Designing a nanobody against a DUF1653 domain-containing protein

A lysine on one of the target's loops was the most distinctive residue of this site on a DUF1653 domain-containing protein, meeting three side chains of the starting nanobody at once. All structures and changes in binding described here came from prediction, not measurement.

Target sequence: MREIKIGGKYKHYKGNLYEVIMVARDSDNPKRELVVYRGLYDSPEFGKNPVWVRSKEDFLAKVTEDGKTFFKFEEVMRKTE

Starting nanobody: QVQLVESGGGLVRTGGSLRLSCAASGSGASDINAKWYRQAPGLQREWIATILVGQPPRYASSVEGRFTGSRENEETVYLYLNNLEPEDTAVYYCEVSPLNSDDSYWGQGTQVTVSS

Co-folded model of the target and the binder:
């Protein structure tokens, strides 16, 4: 399972860019982690840099589209180490 | 639930122009991201343009310079088809995804036919 980078930038497979703010725990199920992230865009409906949440498992998931499998959110600006 | 209607296709001569429309309605049909595809008979669906909230449109090399995507409002996007050629003949589809959604919605398509 990939590591989530706090402050890291990610591209959702539909195209928009996001930045991870923090990882939180569900108070009703503390083993369930939640990724809190913001859109790097302005939304007429949701305002500037709207904040979203989804489970860590969902954020790190893969998708299959047109016979290709890739990350739902892929880290951007990662340098070769 | 998002419902999607593509329109604006038709028959045009080589060198002609059309404006395709992709209009979303229903619950969650605001702030849509749109992608345009086309499919000629017997071929796989081909991506041709992407129109994202807050970013300039992007295009496949086969149509760049001839096709222009734009956003009318939060629920409607256009694709302008200019300098059409017979090989542009296809059914054109719009895939719509609400902002921050993993869901995709497709219309029935709109036929574009380019005659010599």
């Amino acid at each position: 399972m990939r590591e989530i980078k706090i402050g890291g930038k990610y591209k959702h497979y539909k195209g928009n860019l996001y930045e991870v703010i923090m990882v939180a725990r569900d108070s009703d199920n503390p083993k369930r982690e939640l990724v809190v992230y913001r859109g790097l865009y302005d939304s007429p409906e949701f305002g500037k840099n709207p904040v979203w949440v989804r489970s860590k498992e969902d954020f790190l998931a893969k998708v299959t589209e047109d016979g290709k499998t890739f990350f739902k959110f892929e880290e951007v600006m990662r340098k070769t180490e | 639930q998002v419902q999607l209607v593509e329109s604006g296709g038709g028959l045009v001569r080589t060198g002609g122009s059309l404006r395709l429309s992709c209009a979303a309605s229903g619950s969650g049909a605001s702030d849509i991201n749109a992608k345009w595809y086309r499919q000629a008979p017997g071929l796989q669906r081909e991506w041709i343009a992407t129109i994202l909230v807050g970013q300039p449109p992007r295009y496949a090399s086969s149509v760049e310079g001839r096709f222009t995507g734009s956003r009318e409002n939060e629920e409607t996007v256009y694709l302008y088809l200019n300098n059409l050629e017979p090989e542009d003949t296809a059914v054109y589809y719009c895939e719509v995804s609400p902002l921050n959604s993993d869901d995709s919605y497709w219309g029935q398509g709109t036929q574009v036919t380019v005659s010599s």

Numbering runs sequentially along each chain, not by an antibody scheme. That lysine, Lys14, formed a salt bridge with the binder's Glu95 and hydrogen bonds with its Ser97 and Ser104. Nearby, the binder's CDR3 lay against a group of aromatic residues and a basic patch. The starting design served as the first running best.

1. L99K, in CDR3, was predicted to be very harmful. The binder's Leu99 had packed against the target's Tyr41, and with lysine no reliable complex could be modelled. A charged group was probably a poor match for this aromatic surface.

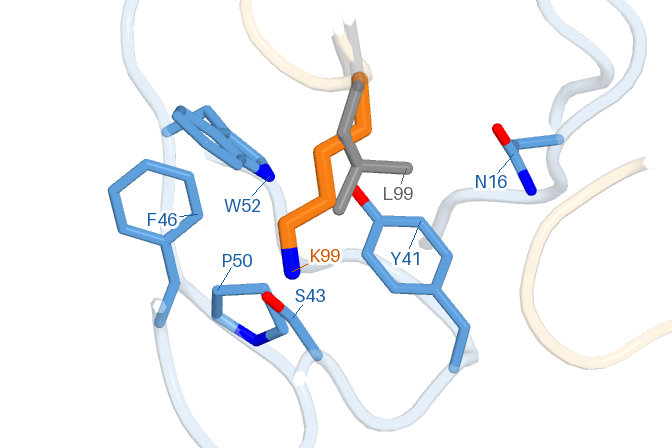
L99K laid onto the earlier pose near the target's Tyr41, Phe46 and Trp52, with the old side chain gray, the new one orange and target residues blue. Throughout, dashed lines are the polar contacts of just the one model drawn; some don't hold up in repeat predictions, and the text doesn't count them.

2. S30H in CDR1 with D102E in CDR3 was also predicted to do great harm. The binder's Ser30 had hydrogen-bonded to the target's Glu45, while its Asp102 had formed salt bridges with Arg54 and Lys72 and hydrogen bonds with His12 and Tyr13. Glutamate kept the charge but reached farther, perhaps too far for that network. The binding mode became uncertain, and either substitution could have been responsible.

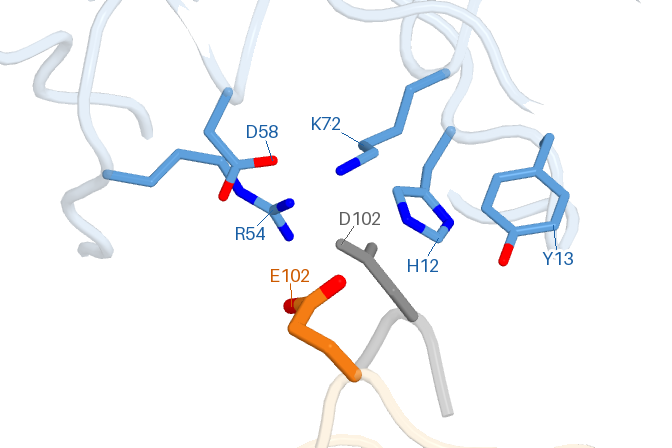
D102E laid onto the earlier pose beside the target's His12, Arg54 and Lys72.

3. For L99F with D102N, the prediction was again severely harmful. No dependable pose emerged. Asparagine lacked the charge to pair with the target's Arg54 and Lys72, and phenylalanine may have been too bulky beside its Tyr41.

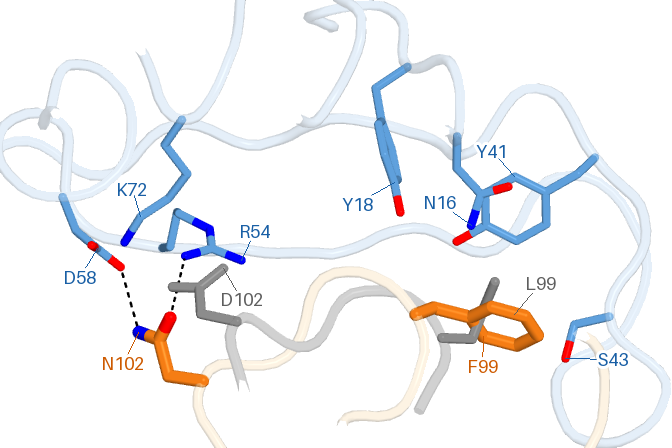
L99F and D102N with the target's Tyr41, Arg54 and Lys72.

4. N33V in CDR1 with L99I was predicted to be helpful. The binder's residue 33 traded a hydrogen bond to the target's Asn16 for packing on Lys14. Its Ile99 touched Asn16, Phe46 and Trp52 as well as Tyr41, suggesting that this branched hydrocarbon fitted the aromatic cluster better than leucine. The credit could not be divided, and both substitutions entered the running best.

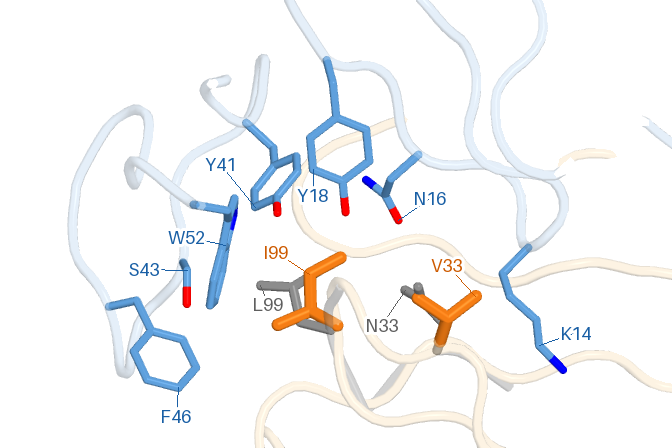
N33V and L99I with the target's Lys14, Asn16, Tyr41, Phe46 and Trp52.

5. K35R, alone in CDR1, was computed to be helpful and was carried forward. The binder's Lys35 had hydrogen-bonded to the backbone of the target's Tyr13. Arginine gave that up, kept the packing on Lys14 and formed a salt bridge with Glu65. The new ion pair plausibly outweighed the like charge of nearby Lys14.

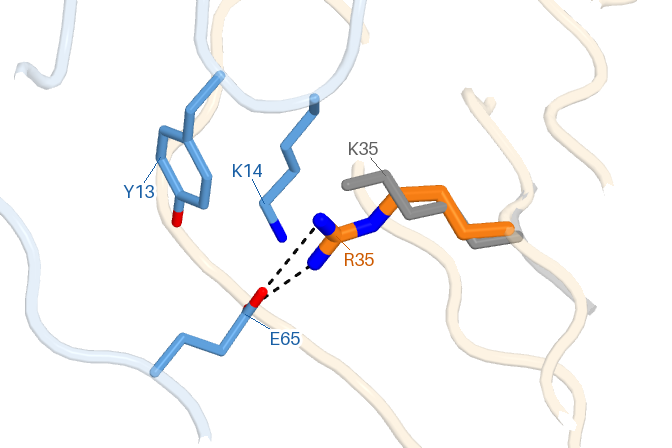
K35R with the target's Tyr13, Lys14 and Glu65.

6. T50S in CDR2 and S101T in CDR3 together gave a helpful prediction, and this variant became the running best. The binder's residue 50 lost a faint contact with the target's Lys14, and its Thr101 only grazed His12, Lys14 and Arg54, which explained little. The gain may have been indirect, since the binder's Val53 now packed on Ser43 and its Gln55 engaged Asn16 and the backbone of Leu17.

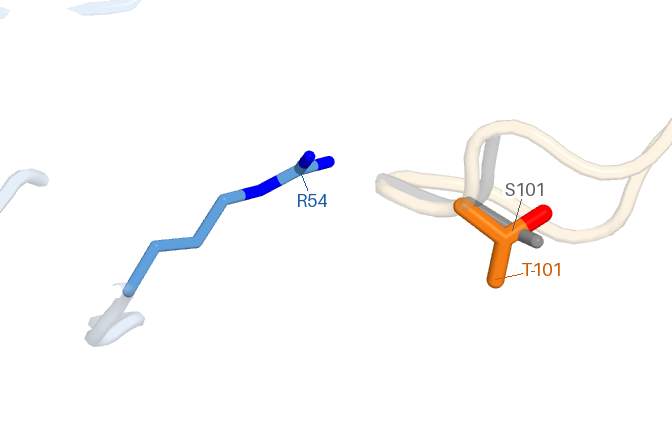
S101T beside the target's Arg54.

7. T101E was predicted to be harmful, though less so than the earlier setbacks. The binder's Glu101 formed no salt bridge despite its basic surroundings, and lost threonine's light touch on the target's Arg54. The neighbouring Asp102 of the binder also stopped packing on Tyr13, hinting at a shifted loop.

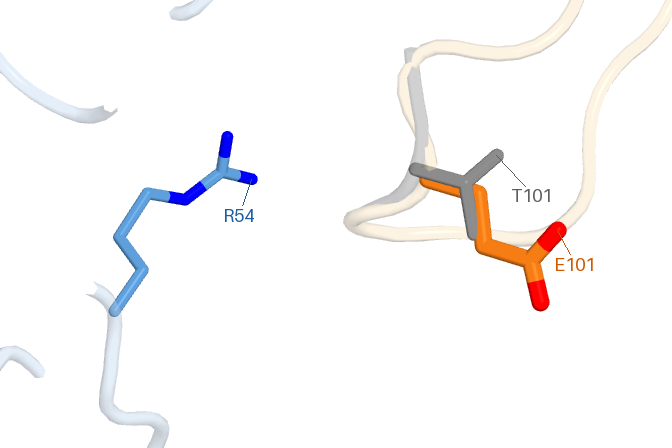
T101E beside the target's Arg54.

8. Combining Q55K in CDR2 with D103Y in CDR3 was modelled as highly harmful. The binder's Gln55 had hydrogen-bonded to the target's Asn16 and the backbones of Leu17 and Leu40, whereas lysine made no lasting contact. An amide can both donate and accept hydrogen bonds, which a lysine side chain cannot. The binder's residue 103 also lost its backbone hydrogen bond to Lys14, so the blame could have been shared.

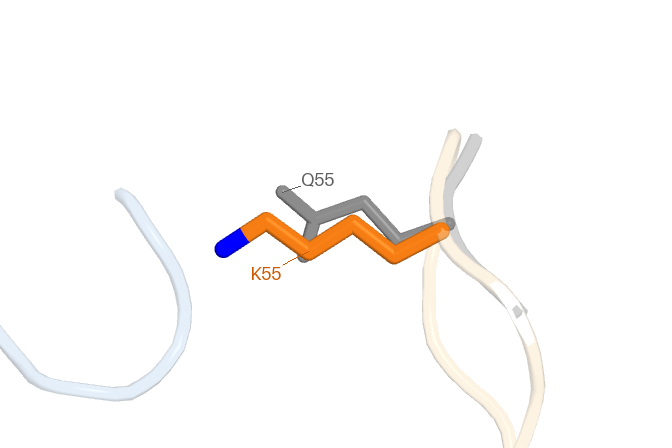
Q55K, with the old binder laid onto the new pose and no target residue close enough to be drawn.

9. V33N with T101S, restoring two starting residues, was predicted to be very harmful. The binder's Asn33 regained its hydrogen bond to the target's Asn16 in place of packing on Lys14, while its Gln55 lost hold of Asn16. The two amides may have competed for one partner, although the loss of the binder's Thr101 could also have mattered.

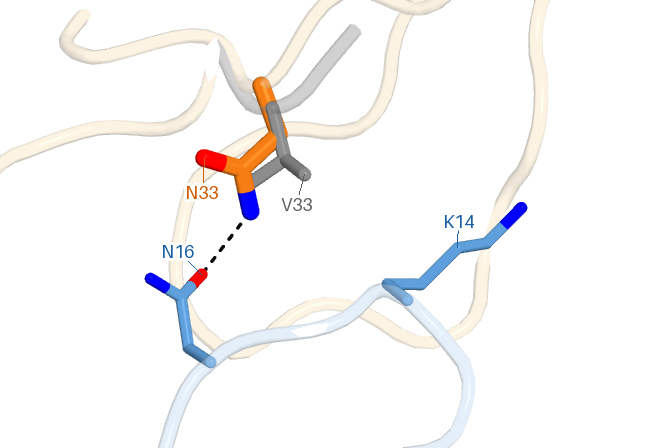
V33N with the target's Lys14 and Asn16.

10. A large harmful effect was predicted for R35T with V53I. The binder's Thr35, short and neutral, lost both the salt bridge to the target's Glu65 and the packing on Lys14. In CDR2, its Ile53 kept the contacts with Asn16 and Tyr41 but lost Ser43. The missing arginine seemed a likely cause, given variant 5, but was not isolated here.

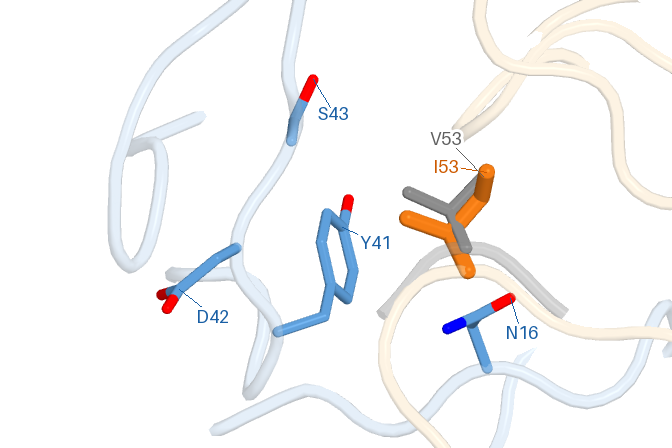
V53I with the target's Asn16, Tyr41 and Ser43.

11. G54R in CDR2, paired with D102N, was computed to be severely harmful. The binder's Gly54 had only brushed the target's Tyr41 and Asp42, and a large side chain may not have fitted there. Asparagine again removed the charge facing the target's Arg54 and Lys72, and the complex could not be placed with confidence.

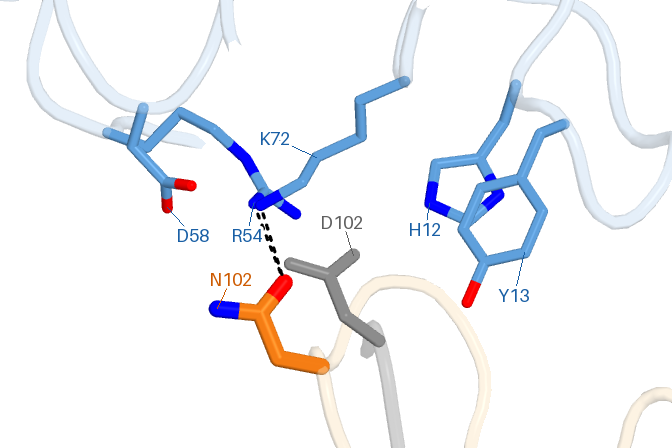
D102N with the target's His12, Arg54 and Lys72.

12. Q55F with N100T was likewise predicted to be strongly harmful. The binder's Phe55 merely packed on the target's Leu17, without glutamine's hydrogen bonds. In CDR3, its Asn100 had packed on the target's Tyr18, Tyr37 and Trp52 and hydrogen-bonded to Tyr37 and Arg54, while threonine only packed on Phe46 and Trp52. Packing alone apparently could not replace these polar contacts.

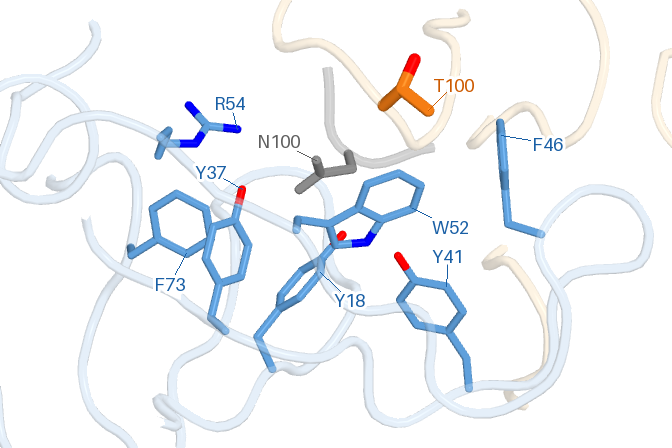
N100T among the target's Tyr18, Tyr37, Phe46 and Trp52.

13. N100V with D102Y came out as very harmful in the prediction. The binder's Val100 touched only the target's Phe46. Its Tyr102 packed on His12, Lys14 and Tyr18 and made new hydrogen bonds, but both salt bridges were gone. The new contacts were probably worth less than those they displaced.

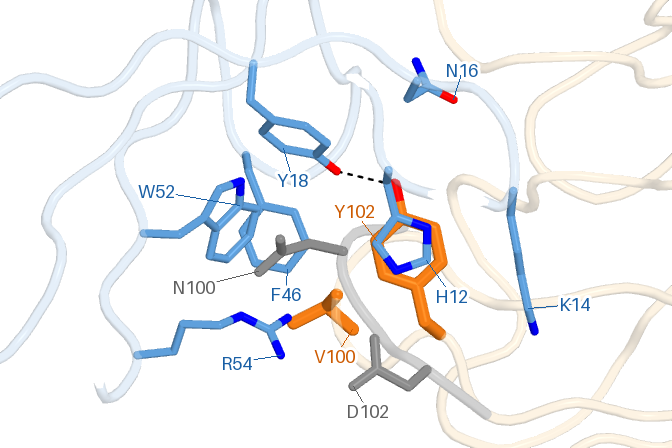
N100V and D102Y with the target's His12, Lys14, Tyr18 and Phe46.

14. G54Y with D102L was predicted to be deeply harmful, leaving no trustworthy pose. Leucine offered neither charge nor side-chain hydrogen bonds to the target's His12, Arg54 and Lys72. Tyrosine, like arginine before it, may have crowded the space that the binder's glycine had left beside Tyr41.

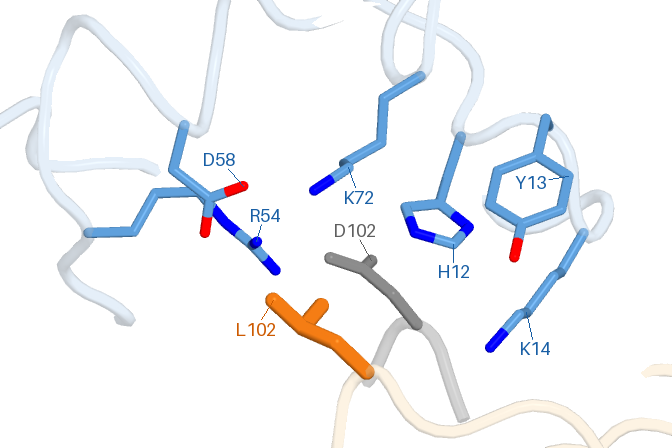
D102L with the target's His12, Arg54 and Lys72.

15. On its own, L52Q in CDR2 was modelled as very harmful. The binder's Gln52 packed on the target's Gly15 and Asn16 just as leucine had, so the local contacts did not explain the result. Elsewhere, the binder's Asn100 left Tyr18 and its Asp102 lost the backbone hydrogen bond to Tyr13, suggesting that leucine had helped to seat the whole nanobody.

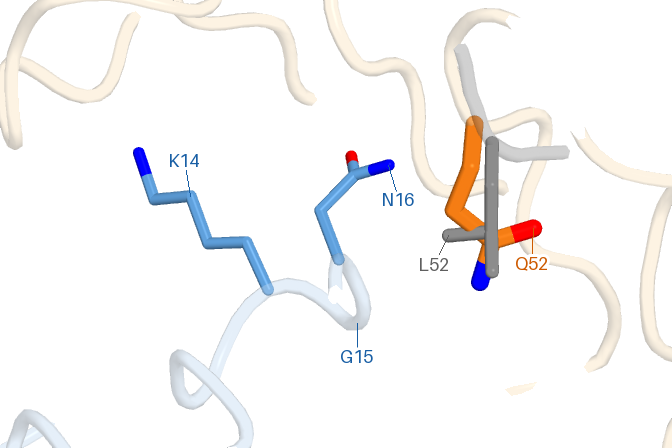
L52Q with the target's Lys14, Gly15 and Asn16.

16. Much harm was predicted for S97T with D102L, both in CDR3. The binder's Ser97 had packed on the target's Lys14, where an extra methyl group might have been crowded, and leucine again removed the carboxylate from the basic patch. With no convincing pose, the two effects could not be separated.

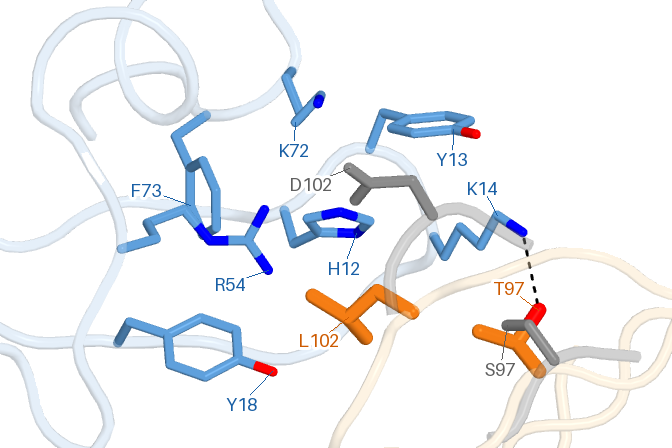
S97T and D102L with the target's Lys14, Arg54 and Lys72.

17. S104I, in CDR3, was predicted to be strongly harmful. The binder's Ser104 had only skimmed the target's Lys14, and isoleucine added faint contacts with Tyr13 and Glu65. Meanwhile the binder's Glu95 lost its salt bridge to Lys14, so the larger nonpolar side chain may have disturbed the charged network around that lysine.

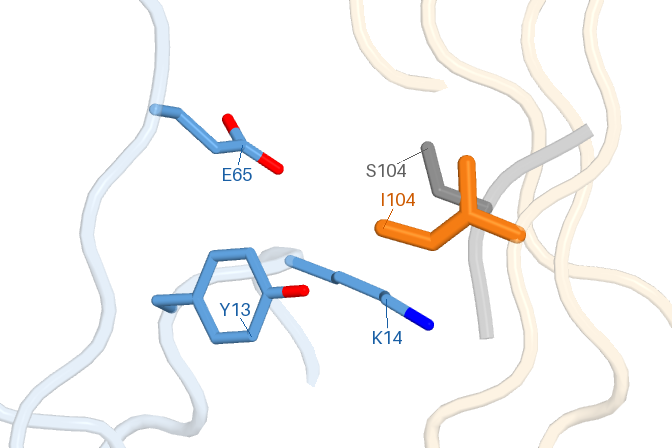
S104I with the target's Tyr13, Lys14 and Glu65.

The best design overall was variant 6, carrying N33V, K35R, T50S, L99I and S101T. Its interface was modelled with confidence, and its predicted binding was far better than that of the starting nanobody.

Final nanobody: QVQLVESGGGLVRTGGSLRLSCAASGSGASDIVARWYRQAPGLQREWIASILVGQPPRYASSVEGRFTGSRENEETVYLYLNNLEPEDTAVYYCEVSPINTDDSYWGQGTQVTVSS

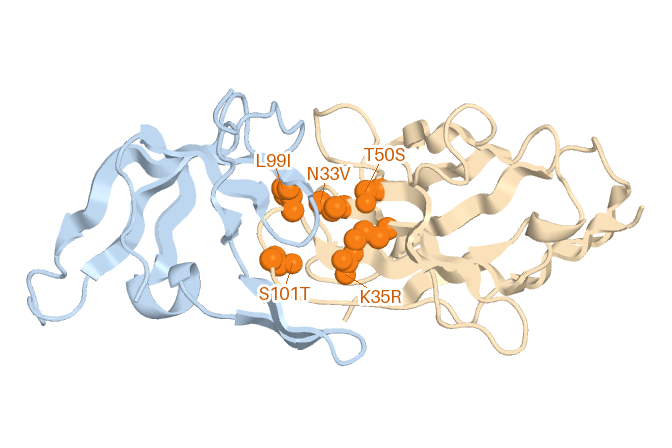
The final complex, with the target pale blue, the binder pale orange and the side chains that differ from the start as orange spheres.

The predictions favored a binder that enclosed the target's Lys14 with a small hydrophobe at position 33, a glutamate at 95, serines at 97 and 104, and an arginine at 35 that also reached Glu65. They favored isoleucine at binder position 99 against the target's Tyr41 and Phe46, and asparagine at 100 against its Tyr18, Tyr37 and Trp52. Around the target's Gly15 to Leu17, the preferred CDR2 offered Leu52, Val53 and a hydrogen-bonding Gln55.

Aspartate at binder position 102 appeared to suit the target's Arg54 and Lys72, since every variant replacing it fared far worse, although each carried a second substitution. Single substitutions gave the clearest warnings: the predictions disfavored a positive charge at binder position 99, a negative charge at 101, a polar amide at 52 and a bulky hydrophobe at 104.